The starting design was a 112-residue nanobody (VHH) set against the head-tail joining protein of Pseudemcibacter aquimaris, or possibly one domain of it. All structures and changes in binding were computed, and none was checked by experiment.

Target: MIPAFERAALKLFEKLAVDATYQPTVGDPIPCKAVLKIPDQIYDFRETQIHTGSQMAELLVSVVPNPKAGDGLTIGAVSYSIQGEPQKDQHGLIWKLDLVKA

Starting design: EVQLVESGGGLVQAGGSLRLSCVASGITISDHFLAWYRQPPGNERDWVATIARDLKLYADSVKGRFTVSRDNAKNTLYLQMNSLEPEDTATYYCWDHDNNIWGQGTLVTVSS

Predicted complex (target, then binder):
Amino acid sequence: MIPAFERAALKLFEKLAVDATYQPTVGDPIPCKAVLKIPDQIYDFRETQIHTGSQMAELLVSVVPNPKAGDGLTIGAVSYSIQGEPQKDQHGLIWKLDLVKA
Amino acid sequence: EVQLVESGGGLVQAGGSLRLSCVASGITISDHFLAWYRQPPGNERDWVATIARDLKLYADSVKGRFTVSRDNAKNTLYLQMNSLEPEDTATYYCWDHDNNIWGQGTLVTVSS
């Protein structure tokens, strides 16, 4: 489906992603690239509270195929735990993760 | 209700210019990654440009001719298209990467 969407996603990661390491609960760590996102502060006042210490990040499905709640992600010197169920984008190319400092 | 609405498409002669707009409602897009895609007649949807914070990325086929931008005060994404060519004929869609939401598209026709 997806050469155009894959091309766009790869270009975005090439320019914006930082080095990271995905730490599954069982298995070897996987080197990867992560795009960091800032939580939208407006949503704090409307409906739900954002988890204290939350960070959002995106990973490529082609590199980390099965992230799960409770798995780790290390970005630089900071270790995170994946909070909740990871969500794929509509093209199945990108995982959208909520992270909490570990 | 969250919507993206494109406008500014139309018929233009080769070498001409158009500016497309994509107005968001029901969400604030100021920190979102946003993109333009286009679907030429009879072809698959193809990537045109992405804006992500200060970063602007372009497909090779439009680099130097198209400029993506946004106006956060108006909650609007723009695509300035210059030096248009017949192969730029397509329905143009805006896309909010963060919410996985598409607009309904605006048709651009470039005649020889």

Residues were numbered sequentially along each chain, without an antibody numbering scheme. The binder's framework and CDR2 lay along a target helix. Binder Y37, W47, L55, L57 and W102 covered target F5, A8, K11, L12, K15 and L16, while binder D46 paired with target R7. In CDR1, F33 reached from this helix to a neighbouring target strand, and CDR3 met target K37, E58, Q90 and K96.

Every mutation was in the binder. Each mutant was built on and compared with the template, the best design up to that point.

## Mutant 1: T28S and F33Y

Both mutations lay in CDR1, where T28 had no steady contact and F33 packed against target L12, L16, V35 and K37. The mutant scored far below the template, and no reliable pose emerged. Burying a tyrosine hydroxyl among largely nonpolar neighbours may have been costly, although T28S could also have contributed.

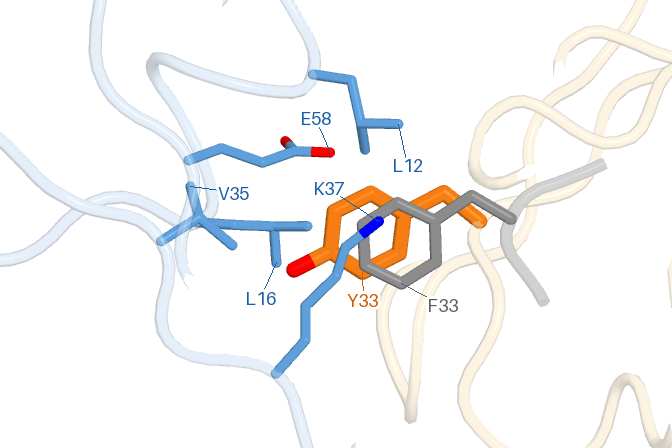
F33Y near target L12, L16, V35 and K37, with the old side chain gray, the new one orange and target residues blue. These views use one predicted model apiece and draw its polar contacts as dashes; the description keeps to bonds found in a majority of the models.

## Mutant 2: F33S and H97Q

F33S shrank the same ring to a small polar group. H97Q replaced a CDR3 histidine that packed against and hydrogen-bonded to target E58, with its backbone bonded to target K96. Binding was predicted to be much weaker, and the binder could not be placed with confidence. Serine could not fill the ring's space, and glutamine may have fitted E58 less well.

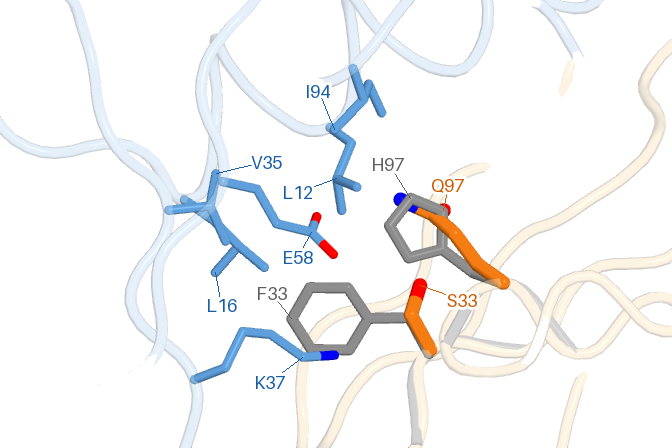
F33S and H97Q, laid onto the template's pose, near target L12, L16, V35 and E58.

## Mutant 3: D98Y and N100A

In CDR3, D98 formed a salt bridge with target K37 and a backbone hydrogen bond to K96, while N100 rested against target Q90. This mutant was predicted to bind far worse and had no dependable pose. Losing the negative charge opposite K37 was a plausible cause, but alanine also offered Q90 less surface.

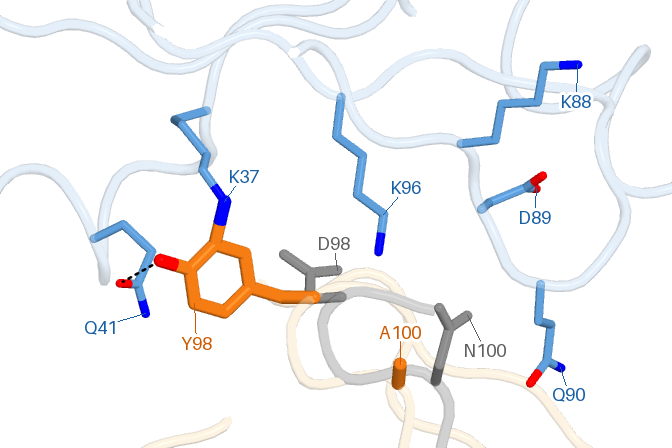
D98Y and N100A near target K37, Q90 and K96.

## Mutant 4: A52G and N99D

A52 in CDR2 only grazed target L12 and L16, and N99 in CDR3 had no lasting contact. The pair scored far below the template, with the pose left uncertain. Such sparse contacts did not explain the loss.

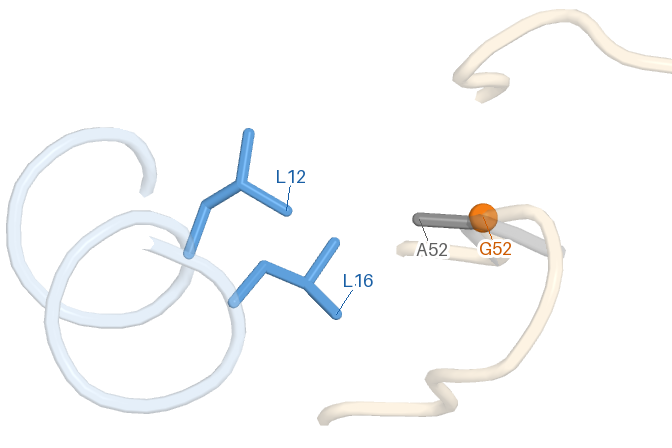
A52G, laid onto the template's pose, near target L12 and L16.

## Mutant 5: H32D and L55I

H32 in CDR1 brushed target D40, and L55 in CDR2 lay against target K15 and L16. The mutant was predicted to bind more weakly. D32 made no steady contact, while I55 added target L12. The binder shifted, gaining packing elsewhere but losing the bridge from D46 to target R7 and the contacts of W47 with target K11 and W102 with target F5. Those framework losses may have outweighed the gains.

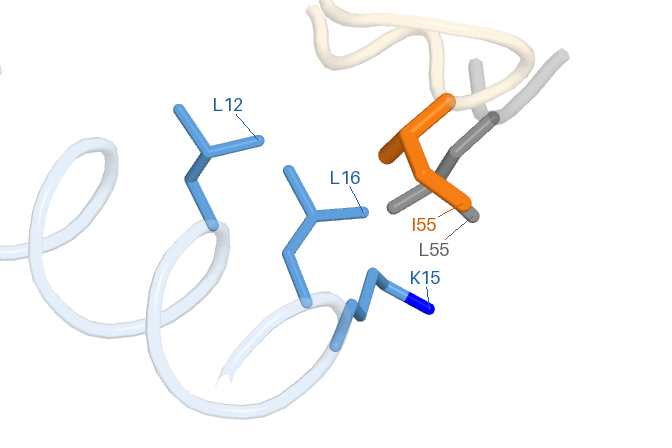
L55I near target L12, K15 and L16.

## Mutant 6: L57I and N100D

L57 in CDR2 packed against target K11, L12 and K15, and N100 touched target Q90. This mutant scored above the template and replaced it, so both mutations were carried forward. I57 kept K11 and L12 but released K15. D100 still packed against Q90 and now hydrogen-bonded to both its side chain and its backbone. The carboxylate's new bonds were a likely source of the gain, though neither mutation was tested alone.

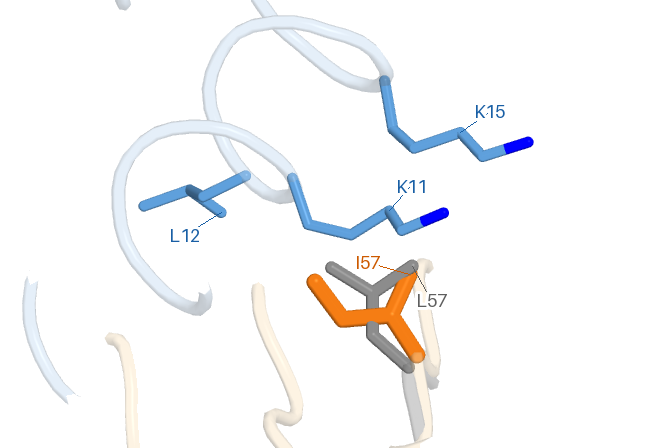
L57I near target K11, L12 and K15.

## Mutant 7: L55W and I57D

These CDR2 mutations replaced L55, which covered target K15 and L16, and I57, which covered target K11 and L12. The mutant was predicted to bind worse. W55 moved off L16 to lie on K11, L12 and K15, and D57 formed a salt bridge with K11. An exposed ion pair competes with water, and this one may not have repaid the lost nonpolar packing.

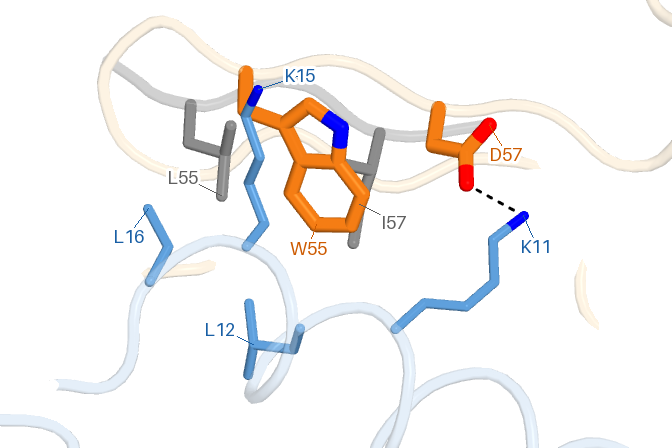
L55W and I57D near target K11, L12, K15 and L16.

## Mutant 8: I57T and D98N

I57 packed against target K11 and L12, while D98 paired with target K37 and bonded through its backbone to K96. The mutant fell far below the template in score and yielded no trustworthy pose. Both replacements roughly preserved shape, suggesting that the loss came from reduced hydrophobicity at 57, the missing charge at 98, or both.

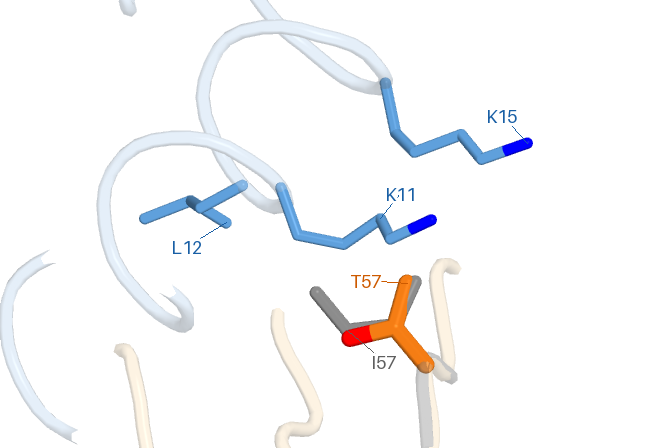
I57T, laid onto the template's pose, near target K11, L12 and K15.

## Mutant 9: D31V and F33Q

In CDR1, D31 lightly touched target I38 and P39, and F33 spanned target L12, L16, V35 and K37. The prediction was for much weaker binding. V31 packed against I38, but Q33 retained only L12. The pose shifted, adding a few contacts while breaking the bridge to target R7 and the packing on target K11. A flexible polar side chain probably could not link helix and strand as the ring had.

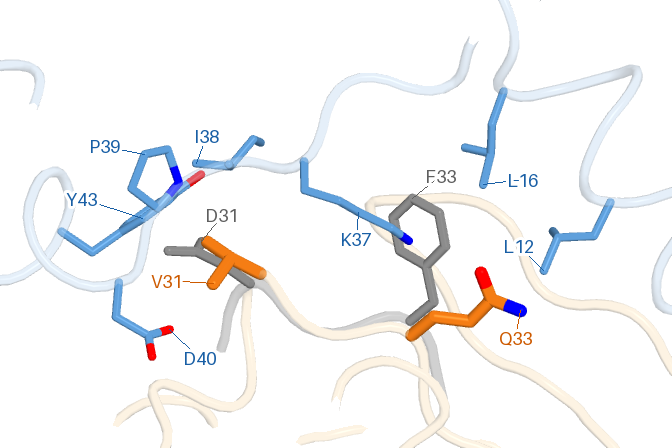
D31V and F33Q near target L12, L16, K37 and I38.

## Mutant 10: T50A and D98S

T50 in CDR2 made only glancing contact with target L12, whereas D98 held the bridge to target K37 and the backbone bond to K96. The mutant scored far below the template, without a confident placement. Serine again left K37 without its charged partner, the more evident explanation, though T50A could not be excluded.

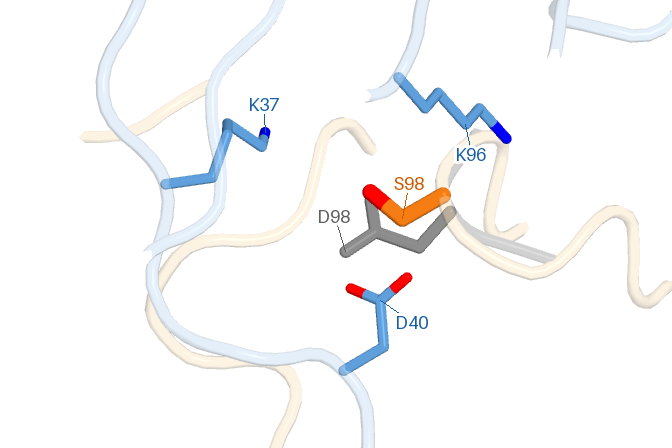
D98S near target K37 and K96.

## Mutant 11: L55Q and D100H

L55 lay on target K15 and L16, and D100 hydrogen-bonded to target Q90. With both replaced, the binder was predicted to bind far worse and its pose was unresolved. Glutamine put a polar group beside L16, and histidine removed the carboxylate that had engaged Q90. Either could have been responsible.

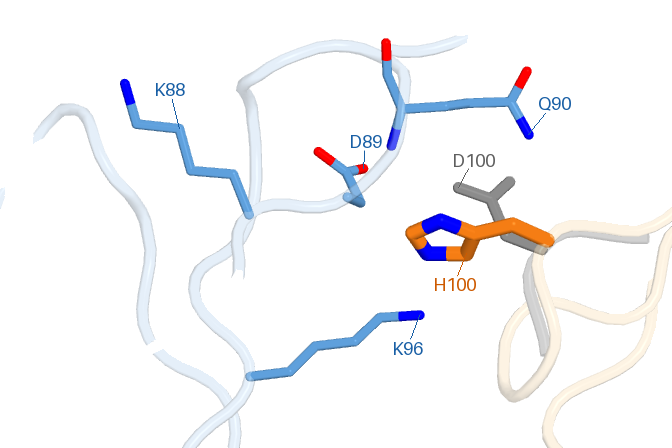
D100H, laid onto the template's pose, near target D89, Q90 and K96.

## Mutant 12: T50D and H97L

T50 sat at the edge of target L12, and H97 bonded to target E58 and, through its backbone, K96. This mutant scored far below the template, and no convincing pose was found. Leucine's side chain could not hydrogen-bond to E58, and aspartate placed a charge near L12, so both may have been mismatches.

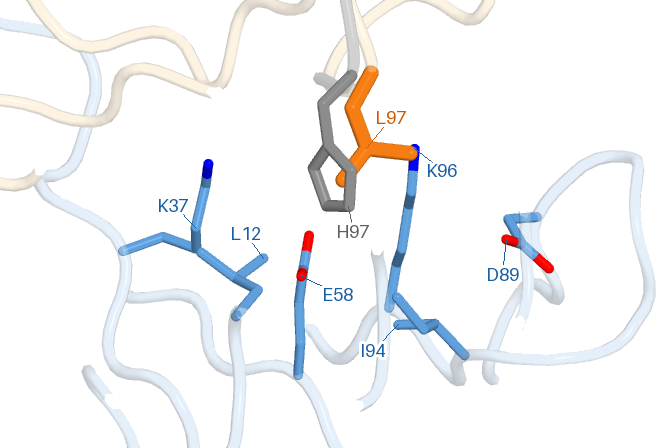
H97L, laid onto the template's pose, near target E58, I94 and K96.

## Mutant 13: L55F and D100E

Both mutations enlarged a side chain within its chemical class: L55 had packed against target K15 and L16, and D100 had bonded to target Q90. The mutant was predicted to bind more tightly and became the template. F55 kept both contacts. E100 packed against target D89 and Q90, remained hydrogen-bonded to Q90, and formed a salt bridge with K96. In CDR2, A52 and R53 now packed against target L16, and I57 reached target K15. Glutamate's extra reach and a snugger CDR2 may both have helped.

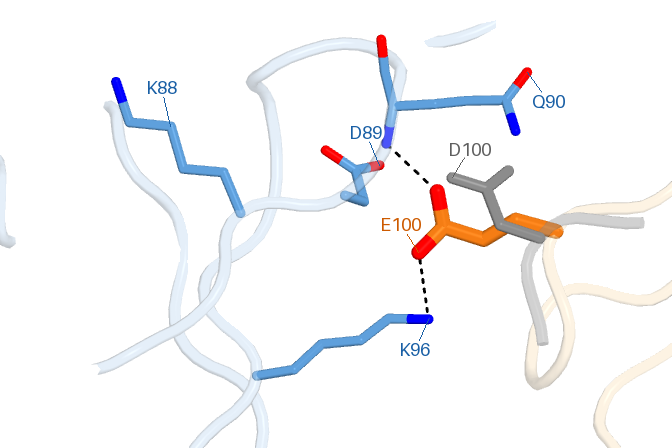
D100E near target D89, Q90 and K96.

## Mutant 14: I57L and D98E

In the new template, I57 packed against target K11 and K15, and D98 paired with target K37. The mutant scored below the template. L57 touched K11, L12 and K15, and E98 kept the salt bridge while also packing against K37. The contacts thus offered no explanation, although the retained charge may be why the loss was smaller than in earlier mutants at 98.

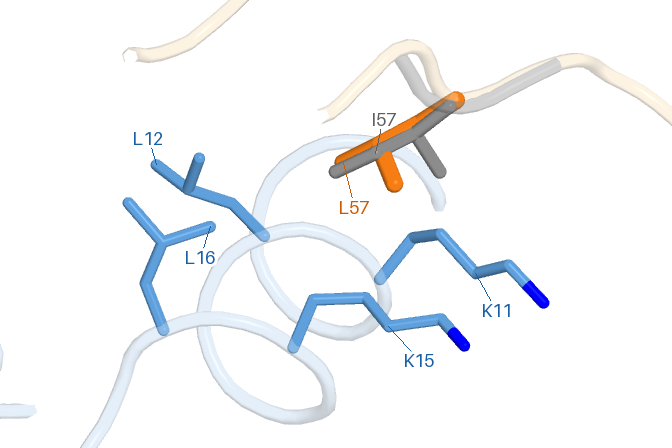
I57L near target K11, L12 and K15.

## Mutant 15: A52N and D98Y

A52 now rested against target L16, and D98 bridged to target K37. Far weaker binding was predicted, with no reliable pose. Asparagine may have crowded L16, and tyrosine removed the charge at 98, as had the other heavily penalized mutants at that position.

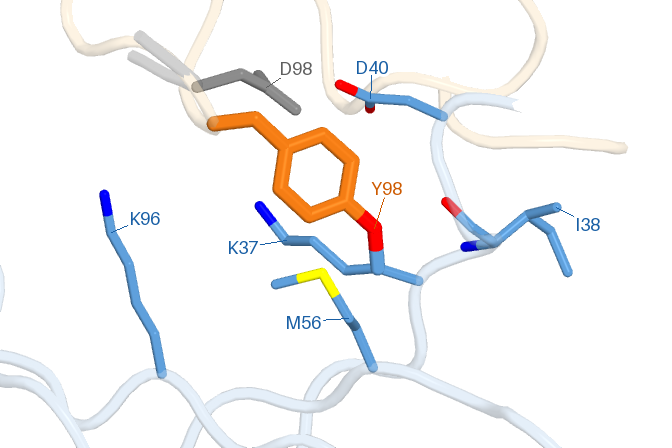
D98Y near target K37, D40 and K96.

## Mutant 16: F55Y and E100G

F55 covered target K15 and L16, while E100 engaged target D89, Q90 and K96. The mutant scored far below the template. Y55 kept both of its neighbours, but G100 had no steady contact. The binder shifted, gaining packing on target F5 and L12 while losing the bridge to target R7 and some packing on K11 and L16. Removing the glutamate was the likelier cause.

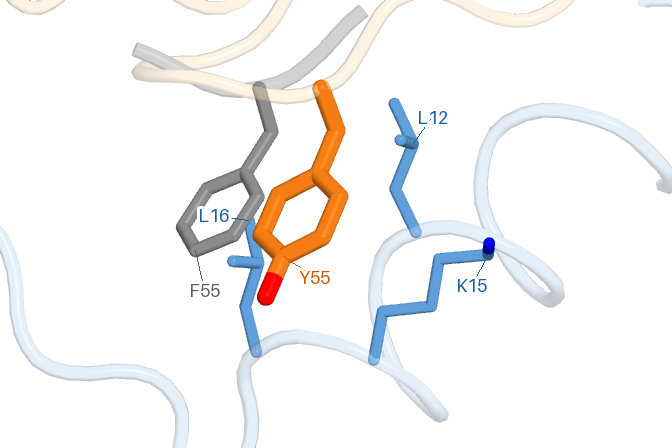
F55Y near target L12, K15 and L16.

## Mutant 17: R53I and I57T

In CDR2, R53 packed against target L16 and hydrogen-bonded to the backbone of target L36, and I57 lay on target K11 and K15. The mutant was predicted to bind much worse and could not be positioned confidently. Isoleucine lacked arginine's reach and hydrogen-bond donors, and threonine offered less nonpolar surface to the lysine stems, so both may have contributed.

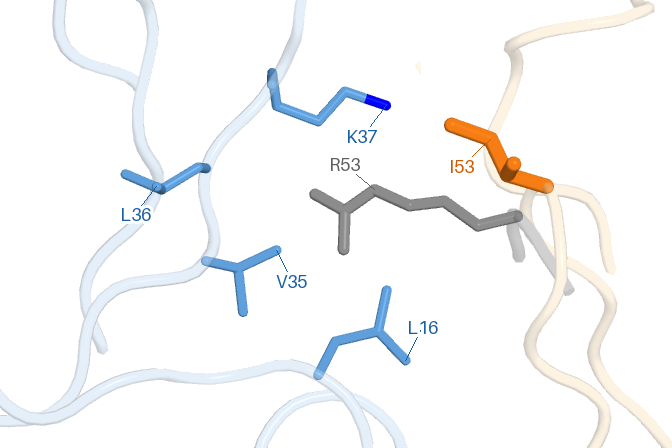
R53I, laid onto the template's pose, near target L16, V35 and L36.

## The final design

Mutant 13 was the best overall, differing from the start by L55F, L57I and N100E. It scored far above the starting design, and its interface was predicted with moderate confidence.

Final design: EVQLVESGGGLVQAGGSLRLSCVASGITISDHFLAWYRQPPGNERDWVATIARDFKIYADSVKGRFTVSRDNAKNTLYLQMNSLEPEDTATYYCWDHDNEIWGQGTLVTVSS

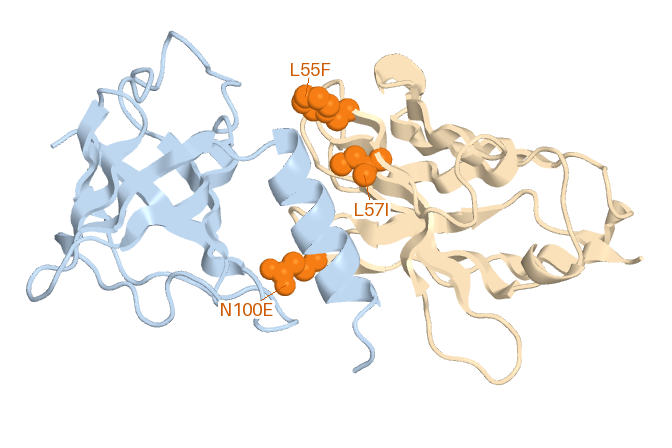
The whole final complex, with the target pale blue, the binder pale orange and the side chains changed from the start as orange spheres.

## What the target wanted

Because mutations came in pairs, preferences at single positions remained inferences. Along the target helix, the predictions favored nonpolar cover for L12, L16 and the stems of K11 and K15. This came from binder F33, which also reached the strand, and from F55, I57 and a small A52. Binder R53 added a bond to the target's L36 backbone. Framework residues Y37, W47 and W102 packed along the helix and D46 paired with target R7, though none of these four was mutated.

At CDR3, the predictions favored matched polar groups: histidine at binder position 97 for target E58, aspartate at 98 for target K37, and an acid at 100 for target Q90, preferably glutamate, which also reached K96. They disfavored mutants that removed either acid, replaced F33 or H97, or put polar side chains at 55 or 57. Extra contacts alone were a poor guide, since every mutant that shifted the pose and broke the bridge to target R7 was predicted to bind worse despite gaining some.